Interface edits in a nanobody designed against the iron donor protein CyaY

The starting design is a 117-residue nanobody modelled against an acidic stretch of CyaY from Myxococcia, where a helix runs through a loop into a strand. Structures and outcomes alike come from computation, not from experiment. Numbering is sequential along each chain rather than by an antibody scheme.

Target: MEEKVYRQLVDQAFARIDAAFEDADPDLAESALSQGTLTVTFNNRLRLIISPQTPVRQIWVAFRDRAWHLDHQADTGSWVDDRGQGVELYRLVEQLAHEQAGLQIRV

Starting nanobody: DVQLVESGGGVVQPGGSLRLSCVASGYTFTFNIMGWYRQAPGKEREKVAHISKRLKTEYADSAKGRFTISRDESKNTVYLQMNSLRPEDTAAYYCRAYAKSVRRDYWGQGTLVTVSS

The predicted pose of the binder on its target:
Amino acid sequence: MEEKVYRQLVDQAFARIDAAFEDADPDLAESALSQGTLTVTFNNRLRLIISPQTPVRQIWVAFRDRAWHLDHQADTGSWVDDRGQGVELYRLVEQLAHEQAGLQIRV
Amino acid sequence: DVQLVESGGGVVQPGGSLRLSCVASGYTFTFNIMGWYRQAPGKEREKVAHISKRLKTEYADSAKGRFTISRDESKNTVYLQMNSLRPEDTAAYYCRAYAKSVRRDYWGQGTLVTVSS
Repeated sequence: MEEKVYRQLVDQAFARIDAAFEDADPDLAESALSQGTLTVTFNNRLRLIISPQTPVRQIWVAFRDRAWHLDHQADTGSWVDDRGQGVELYRLVEQLAHEQAGLQIRV
Repeated sequence: DVQLVESGGGVVQPGGSLRLSCVASGYTFTFNIMGWYRQAPGKEREKVAHISKRLKTEYADSAKGRFTISRDESKNTVYLQMNSLRPEDTAAYYCRAYAKSVRRDYWGQGTLVTVSS
């Protein structure tokens, strides 16, 4: 994948996630995009960190002691973990927002 | 400077109605969430209702079915229509506005609602 195409796909994914928090009560969760990293801070002060990994053309997600390395799936437009755990980026964000803050969002 | 100014509070009999207004001024961004909170004497401040810029609403259980929040996007004004008022609705009512673009909350000075015979 060309770097320009990768950056466009990452920008689209991050904008999509950030927009999902536009209607969210900031007392429950707040997303912020800064210096290419997307951070979601929950009301329990835990942070979900979503960052690009350009050399490997992935999105990396970190939460507490867990991390996921996600590959783009061109046929679905999804980002799926590279270890076969079936974890998908947008569903992971929805799940963590619900589990950590009781927030029901749709990415 | 951002300012939120509430109006519409007053004294009303039980079963009566009031409409609160909150007008925001002094800014160039949009508010993602606007809402109403209240604080009765000796009690903690509590959410009453909020409305997003896409008009999605949430209500506290105490407000459901009696209160309606609405928003005029062109004027950055939020309203609270309060019907079937009860003495336990007596409180100072505060407007809140949140702007995600600057990650700031703004609060009004409050308007007093008194429900008594």

At the target's helix, the nanobody's Lys100 forms a salt bridge with Asp18, Lys53 pairs with Glu22, and Asn32 hydrogen-bonds to the Glu22 backbone. Along the target's loop, Ser52 and Arg54 engage Asp23, Ile33 covers Asp23 and Ala24, Lys47 and His50 meet Asp25, and Arg96 bridges Asp25 and Asp27. The nanobody's Tyr98 and Arg103 reach the strand at Glu30. Every edit is to the nanobody, and each mutant is compared with its parent, the best design up to that point.

For the Ser52→Thr, Arg103→Lys mutant, the interface is predicted to bind much worse. Ser52 in CDR2 hydrogen-bonds to the target's Asp23, and Arg103 in CDR3 lies against Glu30 and Ala32. Both edits are conservative, yet the mutant cannot be placed reliably, so the contacts do not reveal the cause.

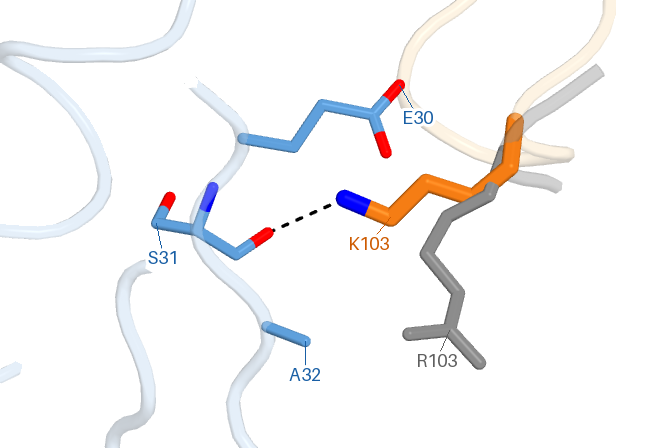
Arg103→Lys beside the target's Glu30, Ser31 and Ala32, with the old side chain gray, the new one orange and target residues blue. Dashes in these pictures mark polar contacts in a single prediction; a bond that most other predictions lack is treated as absent in the text.

The predicted affinity conferred by Arg96→Tyr and Lys100→Tyr, both in CDR3, trails far behind the parent's. Arg96 pairs with the target's Asp25 and Asp27, while Lys100 pairs with Asp18 and hydrogen-bonds to Ser31. Neutral, bulky tyrosines cannot form those salt bridges, which may explain why no dependable pose emerges.

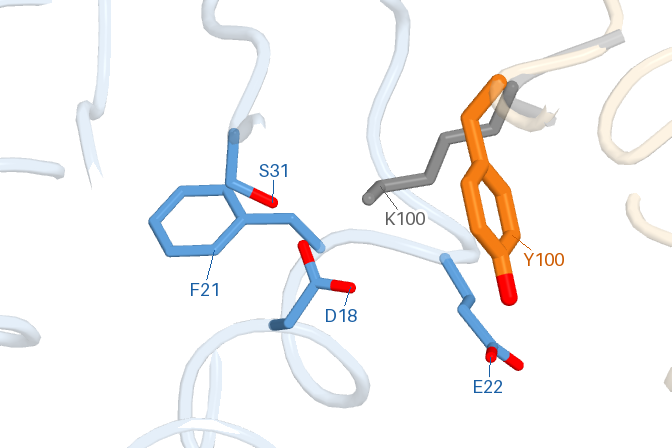
Lys100→Tyr, laid onto the parent's pose, near the target's Asp18, Phe21, Glu22 and Ser31.

Arg96→Ser with Tyr98→Leu amounts to a large downgrade in modelled binding. Serine is uncharged and probably too short to span the target's Asp25 and Asp27. Leucine lacks the ring that Tyr98, also in CDR3, rests against Pro26 and the hydroxyl suited to bonding with Glu30. The mutant's position on the target is uncertain.

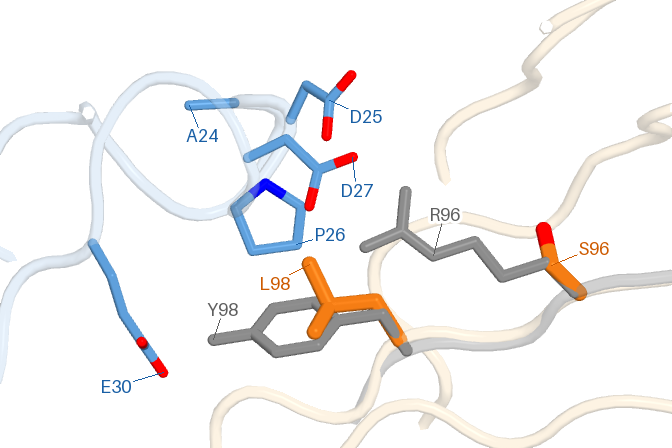
Arg96→Ser and Tyr98→Leu, laid onto the parent's pose, near the target's Asp25, Pro26, Asp27 and Glu30.

Built from the same parent, the Ile33→Val, Arg96→Lys mutant is predicted to be much the weaker binder. Valine shortens the CDR1 side chain covering the target's Asp23 and Ala24. Lysine keeps the charge at 96 but lacks the broad guanidinium group that can engage two carboxylates. Either change could account for the unresolved pose.

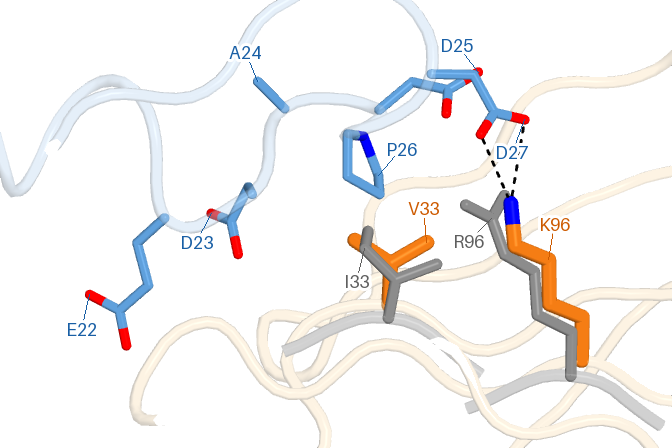
Ile33→Val and Arg96→Lys along the target's Glu22 to Asp27.

With Ile33→Leu and Arg54→Asp, the modelled interface binds far worse. Leucine reshapes the hydrophobic side chain at the target's loop. Arg54 in CDR2 forms salt bridges with the target's Glu22 and Asp23, so an aspartate there would face like charges. Repulsion is a plausible cause, though no trustworthy structure is available to show it.

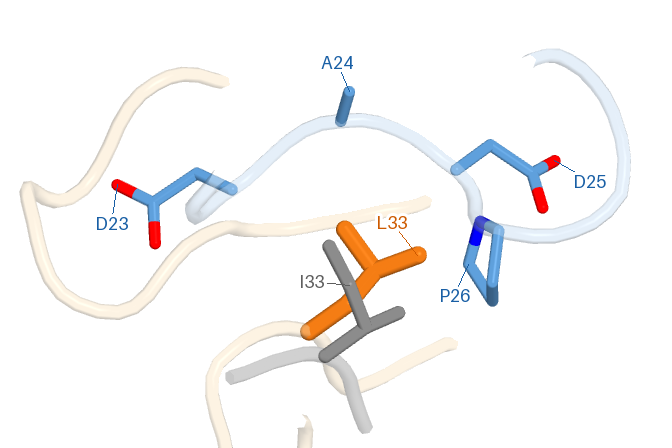
Ile33→Leu beside the target's Asp23, Ala24, Asp25 and Pro26.

The computed affinity conferred by Lys100→His and Arg103→His exceeds the parent's. His100 trades the salt bridge to the target's Asp18 for a hydrogen bond, gives up Ser31, and lies against Asp18 and Glu22. His103 stays beside Ala32 and adds a hydrogen bond to Glu30, while the nanobody's Asn32 gains one to Asp23. Compact rings that donate hydrogen bonds may fit here better than long, flexible cations. Both edits are carried forward in the new parent.

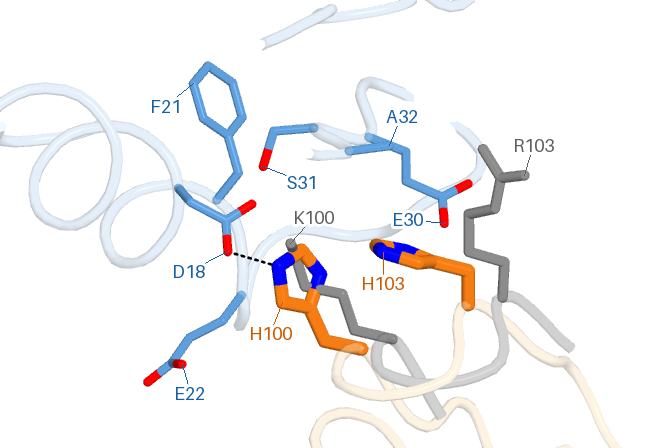
Lys100→His and Arg103→His with the target's Asp18, Glu22, Glu30 and Ala32.

Arg54→Pro together with Arg96→Leu is a severe downgrade to predicted binding. The edits remove the parent's salt bridges from Arg54 to the target's Asp23 and from Arg96 to Asp25 and Asp27. Proline may also distort CDR2, and leucine offers carboxylates no polar partner. No convincing complex results.

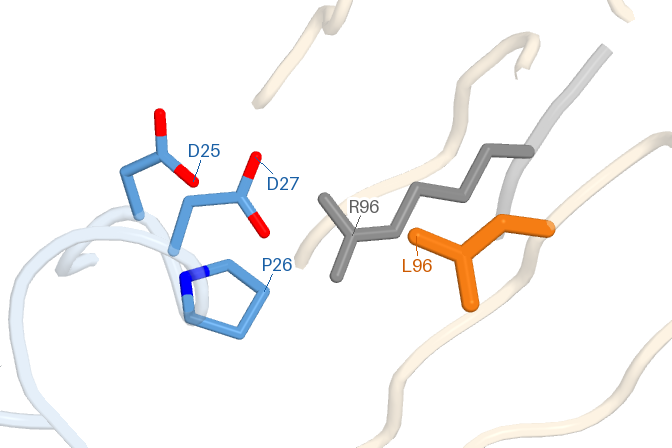
Arg96→Leu facing the target's Asp25, Pro26 and Asp27.

The Asn32→Gln, Ile33→Thr mutant is expected to bind far more weakly than its parent. Asn32 in CDR1 hydrogen-bonds to the target's Asp23 and Glu22 backbone, and an extra methylene could push the amide out of register. Threonine makes the neighbor covering Asp23 and Ala24 smaller and more polar. The new contacts cannot be established.

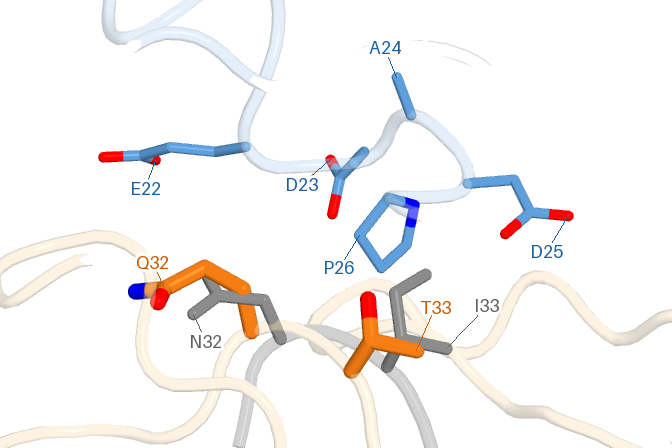
Asn32→Gln and Ile33→Thr along the target's Glu22 to Pro26.

For the Asn32→Gly, Tyr98→Phe mutant, the interface is computed to bind worse. Gly32 only grazes the target's Glu22 and loses the hydrogen bonds of the asparagine. Phe98 still rests against Pro26 and Glu30 but has no hydroxyl to bond with Glu30. Added contact between the nanobody's Arg54 and Asp23, and between His100 and Phe21, apparently does not repay the lost hydrogen bonds.

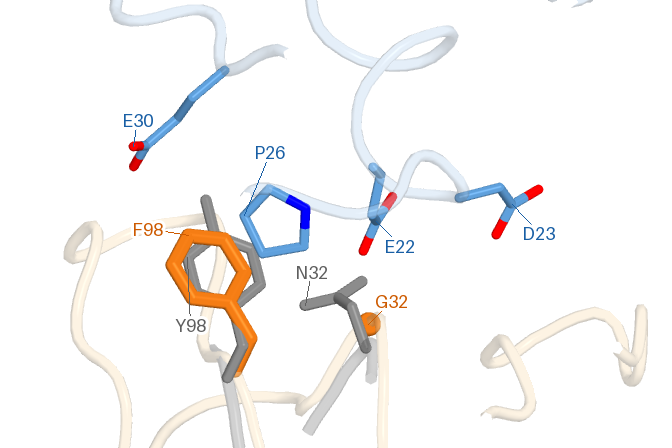
Asn32→Gly and Tyr98→Phe with the target's Glu22, Asp23, Pro26 and Glu30.

The modelled affinity conferred by Asn32→Lys and Arg96→His falls far short of the parent's. Lysine brings a charge complementary to the target but may be too long to reproduce the bonds to Glu22 and Asp23. Histidine, short and mostly neutral, is unlikely to bridge Asp25 and Asp27. The binding mode is left in doubt.

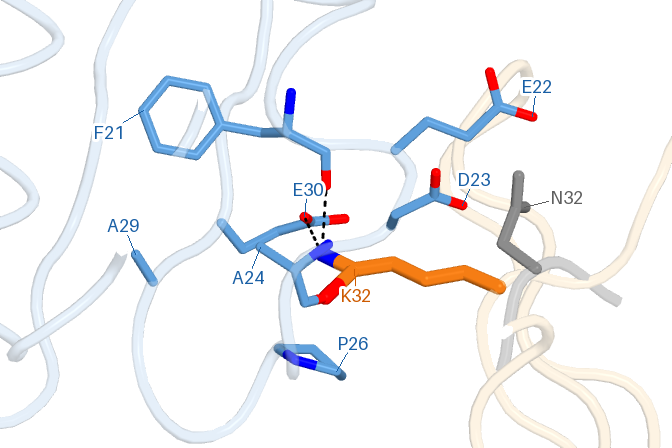
Asn32→Lys near the target's Phe21, Glu22, Asp23 and Ala24.

Ile33→Leu with Lys53→Arg is an upgrade to predicted binding. In this parent, Lys53 of CDR2 only brushes the target's Asp23, whereas Arg53 lies against it and forms salt bridges with both Glu22 and Asp23. Leu33 shifts the hydrophobic contact from Asp23 and Ala24 to Asp25. The nanobody's Asn32 adds contact with Asp23, although its Asp105 now sits near the like-charged Asp27. The new salt bridges are a plausible source of the gain, but neither edit is isolated. Both are carried forward, and leucine's success here points to Arg54→Asp as the likelier problem in their earlier pairing.

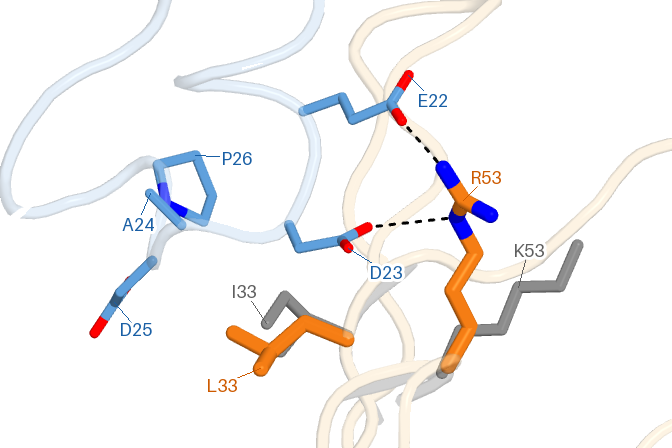
Ile33→Leu and Lys53→Arg along the target's Glu22 to Pro26.

Built from this new parent, the Leu33→Arg, Arg54→Ile mutant is much the weaker binder in the model. Arg33 touches the target's Asp23 and Asp25 and hydrogen-bonds to the Asp23 backbone, but Ile54 gives up the salt bridges to Glu22 and Asp23. The nanobody's His50 and Arg96 also lose hold of Asp25, and Arg53 loses its close packing with Asp23. A large cation at 33 may disturb neighbors that already serve this loop.

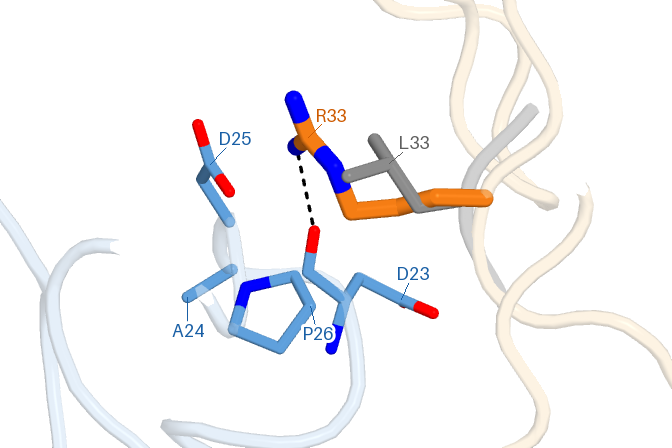
Leu33→Arg beside the target's Asp23, Ala24, Asp25 and Pro26.

With Arg54→His, Ala99→Val and Arg104→Lys, the interface is predicted to bind about as well as before. His54 replaces salt bridges to the target's Glu22 and Asp23 with a hydrogen bond to Asp23. Positions 99 and 104 in CDR3 make no persistent target contact before or after. A hydrogen-bond donor may suffice at 54 while Arg53 supplies the charge. The parent is retained.

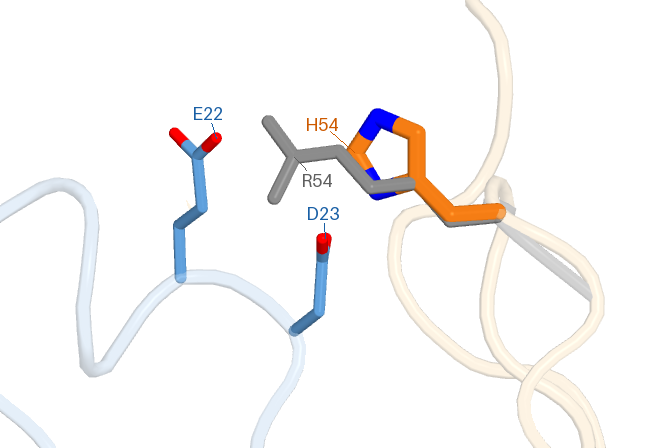
Arg54→His next to the target's Glu22 and Asp23.

The expected affinity conferred by Arg53→Lys, Arg96→Lys and His100→Arg lies far below the parent's. Lysines replace arginines that each bridge neighboring target carboxylates, Glu22 and Asp23 for Arg53, and Asp25 and Asp27 for Arg96. Arg100 replaces the ring bonded to Asp18. Positive charge is preserved or increased, yet no reliable pose is found, suggesting that shape matters too.

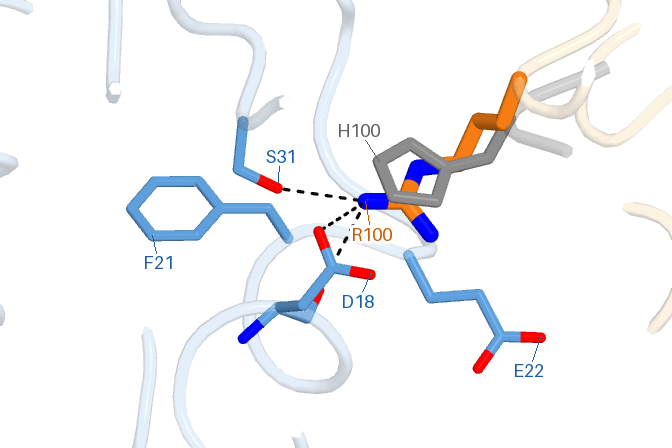
His100→Arg near the target's Asp18, Phe21, Glu22 and Ser31.

Leu33→Lys with Arg96→Gly is a steep downgrade to computed binding. Glycine removes the side chain that pairs with the target's Asp25 and Asp27 and leans on Pro26. Lysine puts a charge where leucine touches Asp25, but apparently cannot stand in for the arginine, and the complex is poorly defined.

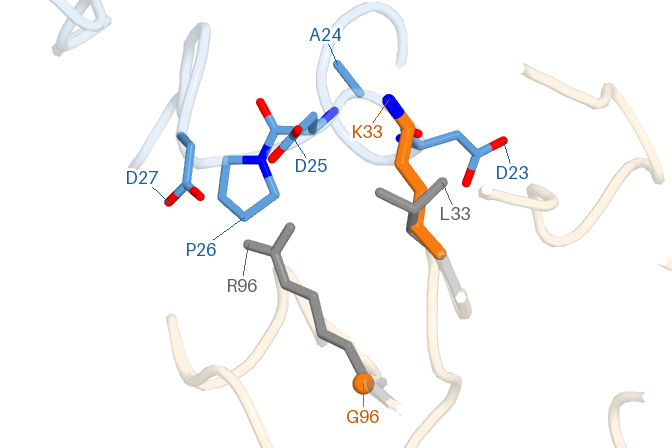
Leu33→Lys and Arg96→Gly, laid onto the parent's pose, along the target's Asp23 to Asp27.

The Asn32→Lys, His100→Ser, His103→Tyr mutant is predicted to be a far weaker binder than its parent. The replaced residues hydrogen-bond to the target's Glu22 and Asp23, Asp18, and Glu30, respectively. Each substitute can donate a hydrogen bond, but at a different reach, which may be why the nanobody finds no settled position.

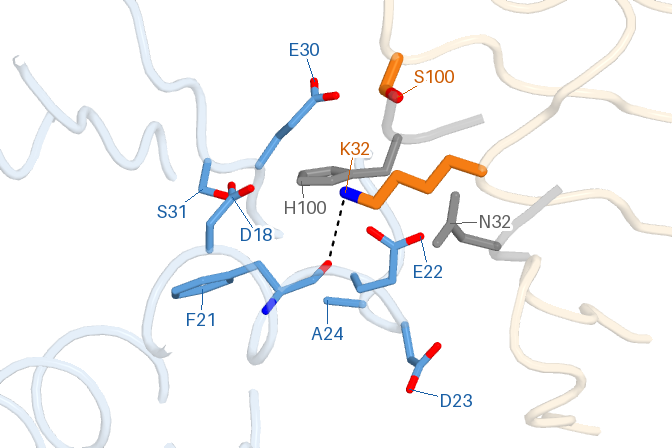
Asn32→Lys and His100→Ser near the target's Asp18, Glu22, Asp23 and Ser31.

For the Arg53→Lys, Tyr98→Arg mutant, the modelled interface binds much worse. Lysine previously made little contact at 53, where arginine holds the target's Glu22 and Asp23. Arg98 could in principle pair with Glu30, but it forfeits the aromatic face against Pro26. Without a credible pose, these explanations remain tentative.

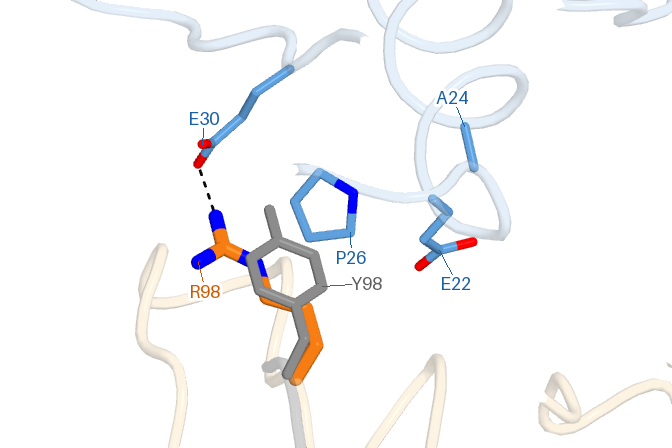
Tyr98→Arg near the target's Glu22, Ala24, Pro26 and Glu30.

The predicted affinity conferred by Ala99→Val, Val102→Ile and Asp105→Ser, all in CDR3, surpasses the parent's. Asp105 sits near the target's Asp27, and serine removes that like charge without making a lasting contact. Positions 99 and 102 have no regular target contact either way. The nanobody's Asn32 and Arg96 lose some packing with Asp23 and Pro26, respectively. Relief of repulsion is the simplest inference, although the hydrophobic edits could influence the loop's shape. All three are carried forward.

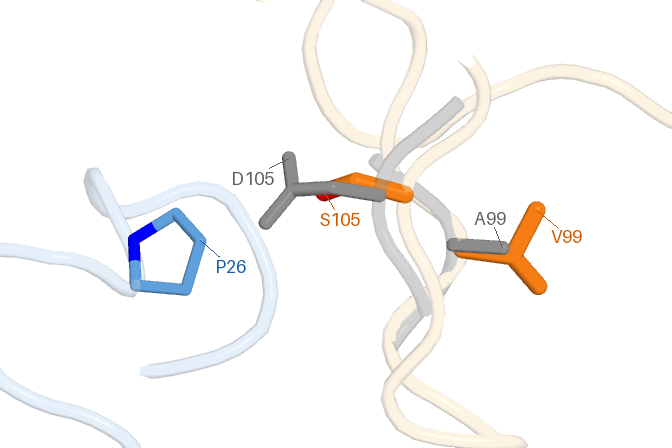
Ala99→Val and Asp105→Ser, with the target's Pro26.

Asn32→Arg, His100→Met and His103→Leu together are a large downgrade to expected binding. Methionine and leucine cannot reproduce the histidines' hydrogen bonds to the target's Asp18 and Glu30, and arginine may be too large for the site beside Glu22 and Asp23. The mutant cannot be located on the target with any certainty, and the parent is retained.

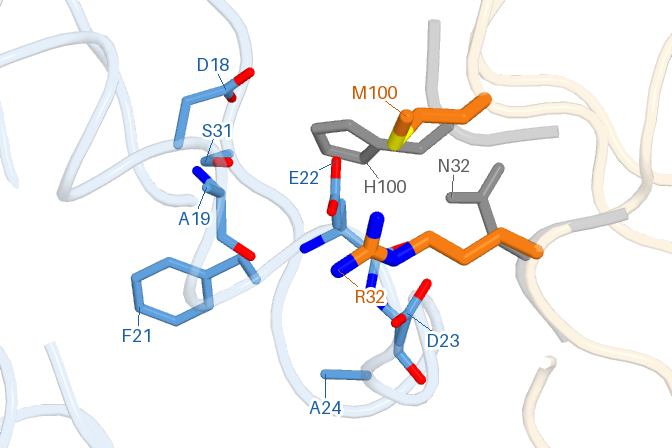
Asn32→Arg and His100→Met, laid onto the parent's pose, near the target's Asp18, Phe21, Glu22 and Asp23.

The best design overall carries Ile33→Leu, Lys53→Arg, Ala99→Val, Lys100→His, Val102→Ile, Arg103→His and Asp105→Ser. It is predicted to bind far better than the start, with a confidently modelled interface.

Final nanobody: DVQLVESGGGVVQPGGSLRLSCVASGYTFTFNLMGWYRQAPGKEREKVAHISRRLKTEYADSAKGRFTISRDESKNTVYLQMNSLRPEDTAAYYCRAYVHSIHRSYWGQGTLVTVSS

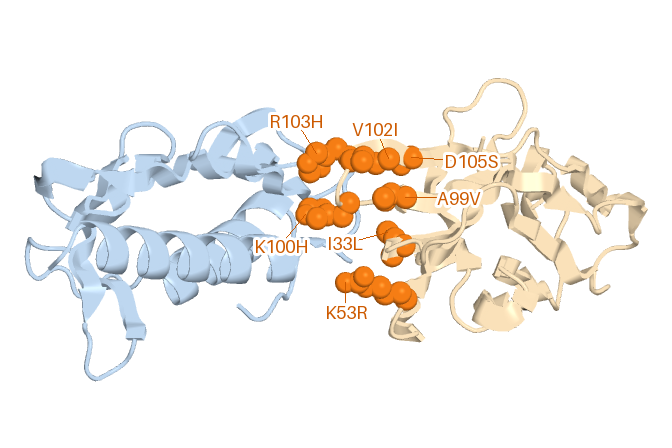
The whole final complex, with the target pale blue, the nanobody pale orange and side chains that differ from the start as orange spheres.

Against this face of CyaY, the predictions favor cations and hydrogen-bond donors whose shape matches each site. They favor arginine at nanobody position 53 for the target's Glu22 and Asp23, and at 96 for Asp25 and Asp27. Every mutant lacking Arg96 fares far worse, even with lysine, although each also carries other edits. Around Asp25, the final design uses Lys47, His50 and a hydrophobic Leu33. The predictions also favor the short amide of Asn32 at Glu22 and Asp23, the ring and hydroxyl of Tyr98 at Pro26 and Glu30, and histidines at 100 and 103 for Asp18 and Glu30. Position 54 appears to accept arginine or histidine. They disfavor acidic side chains facing the target's loop, as at 54 or 105, nonpolar replacements for these hydrogen-bond donors, and long cations introduced at 32, 33 or 98.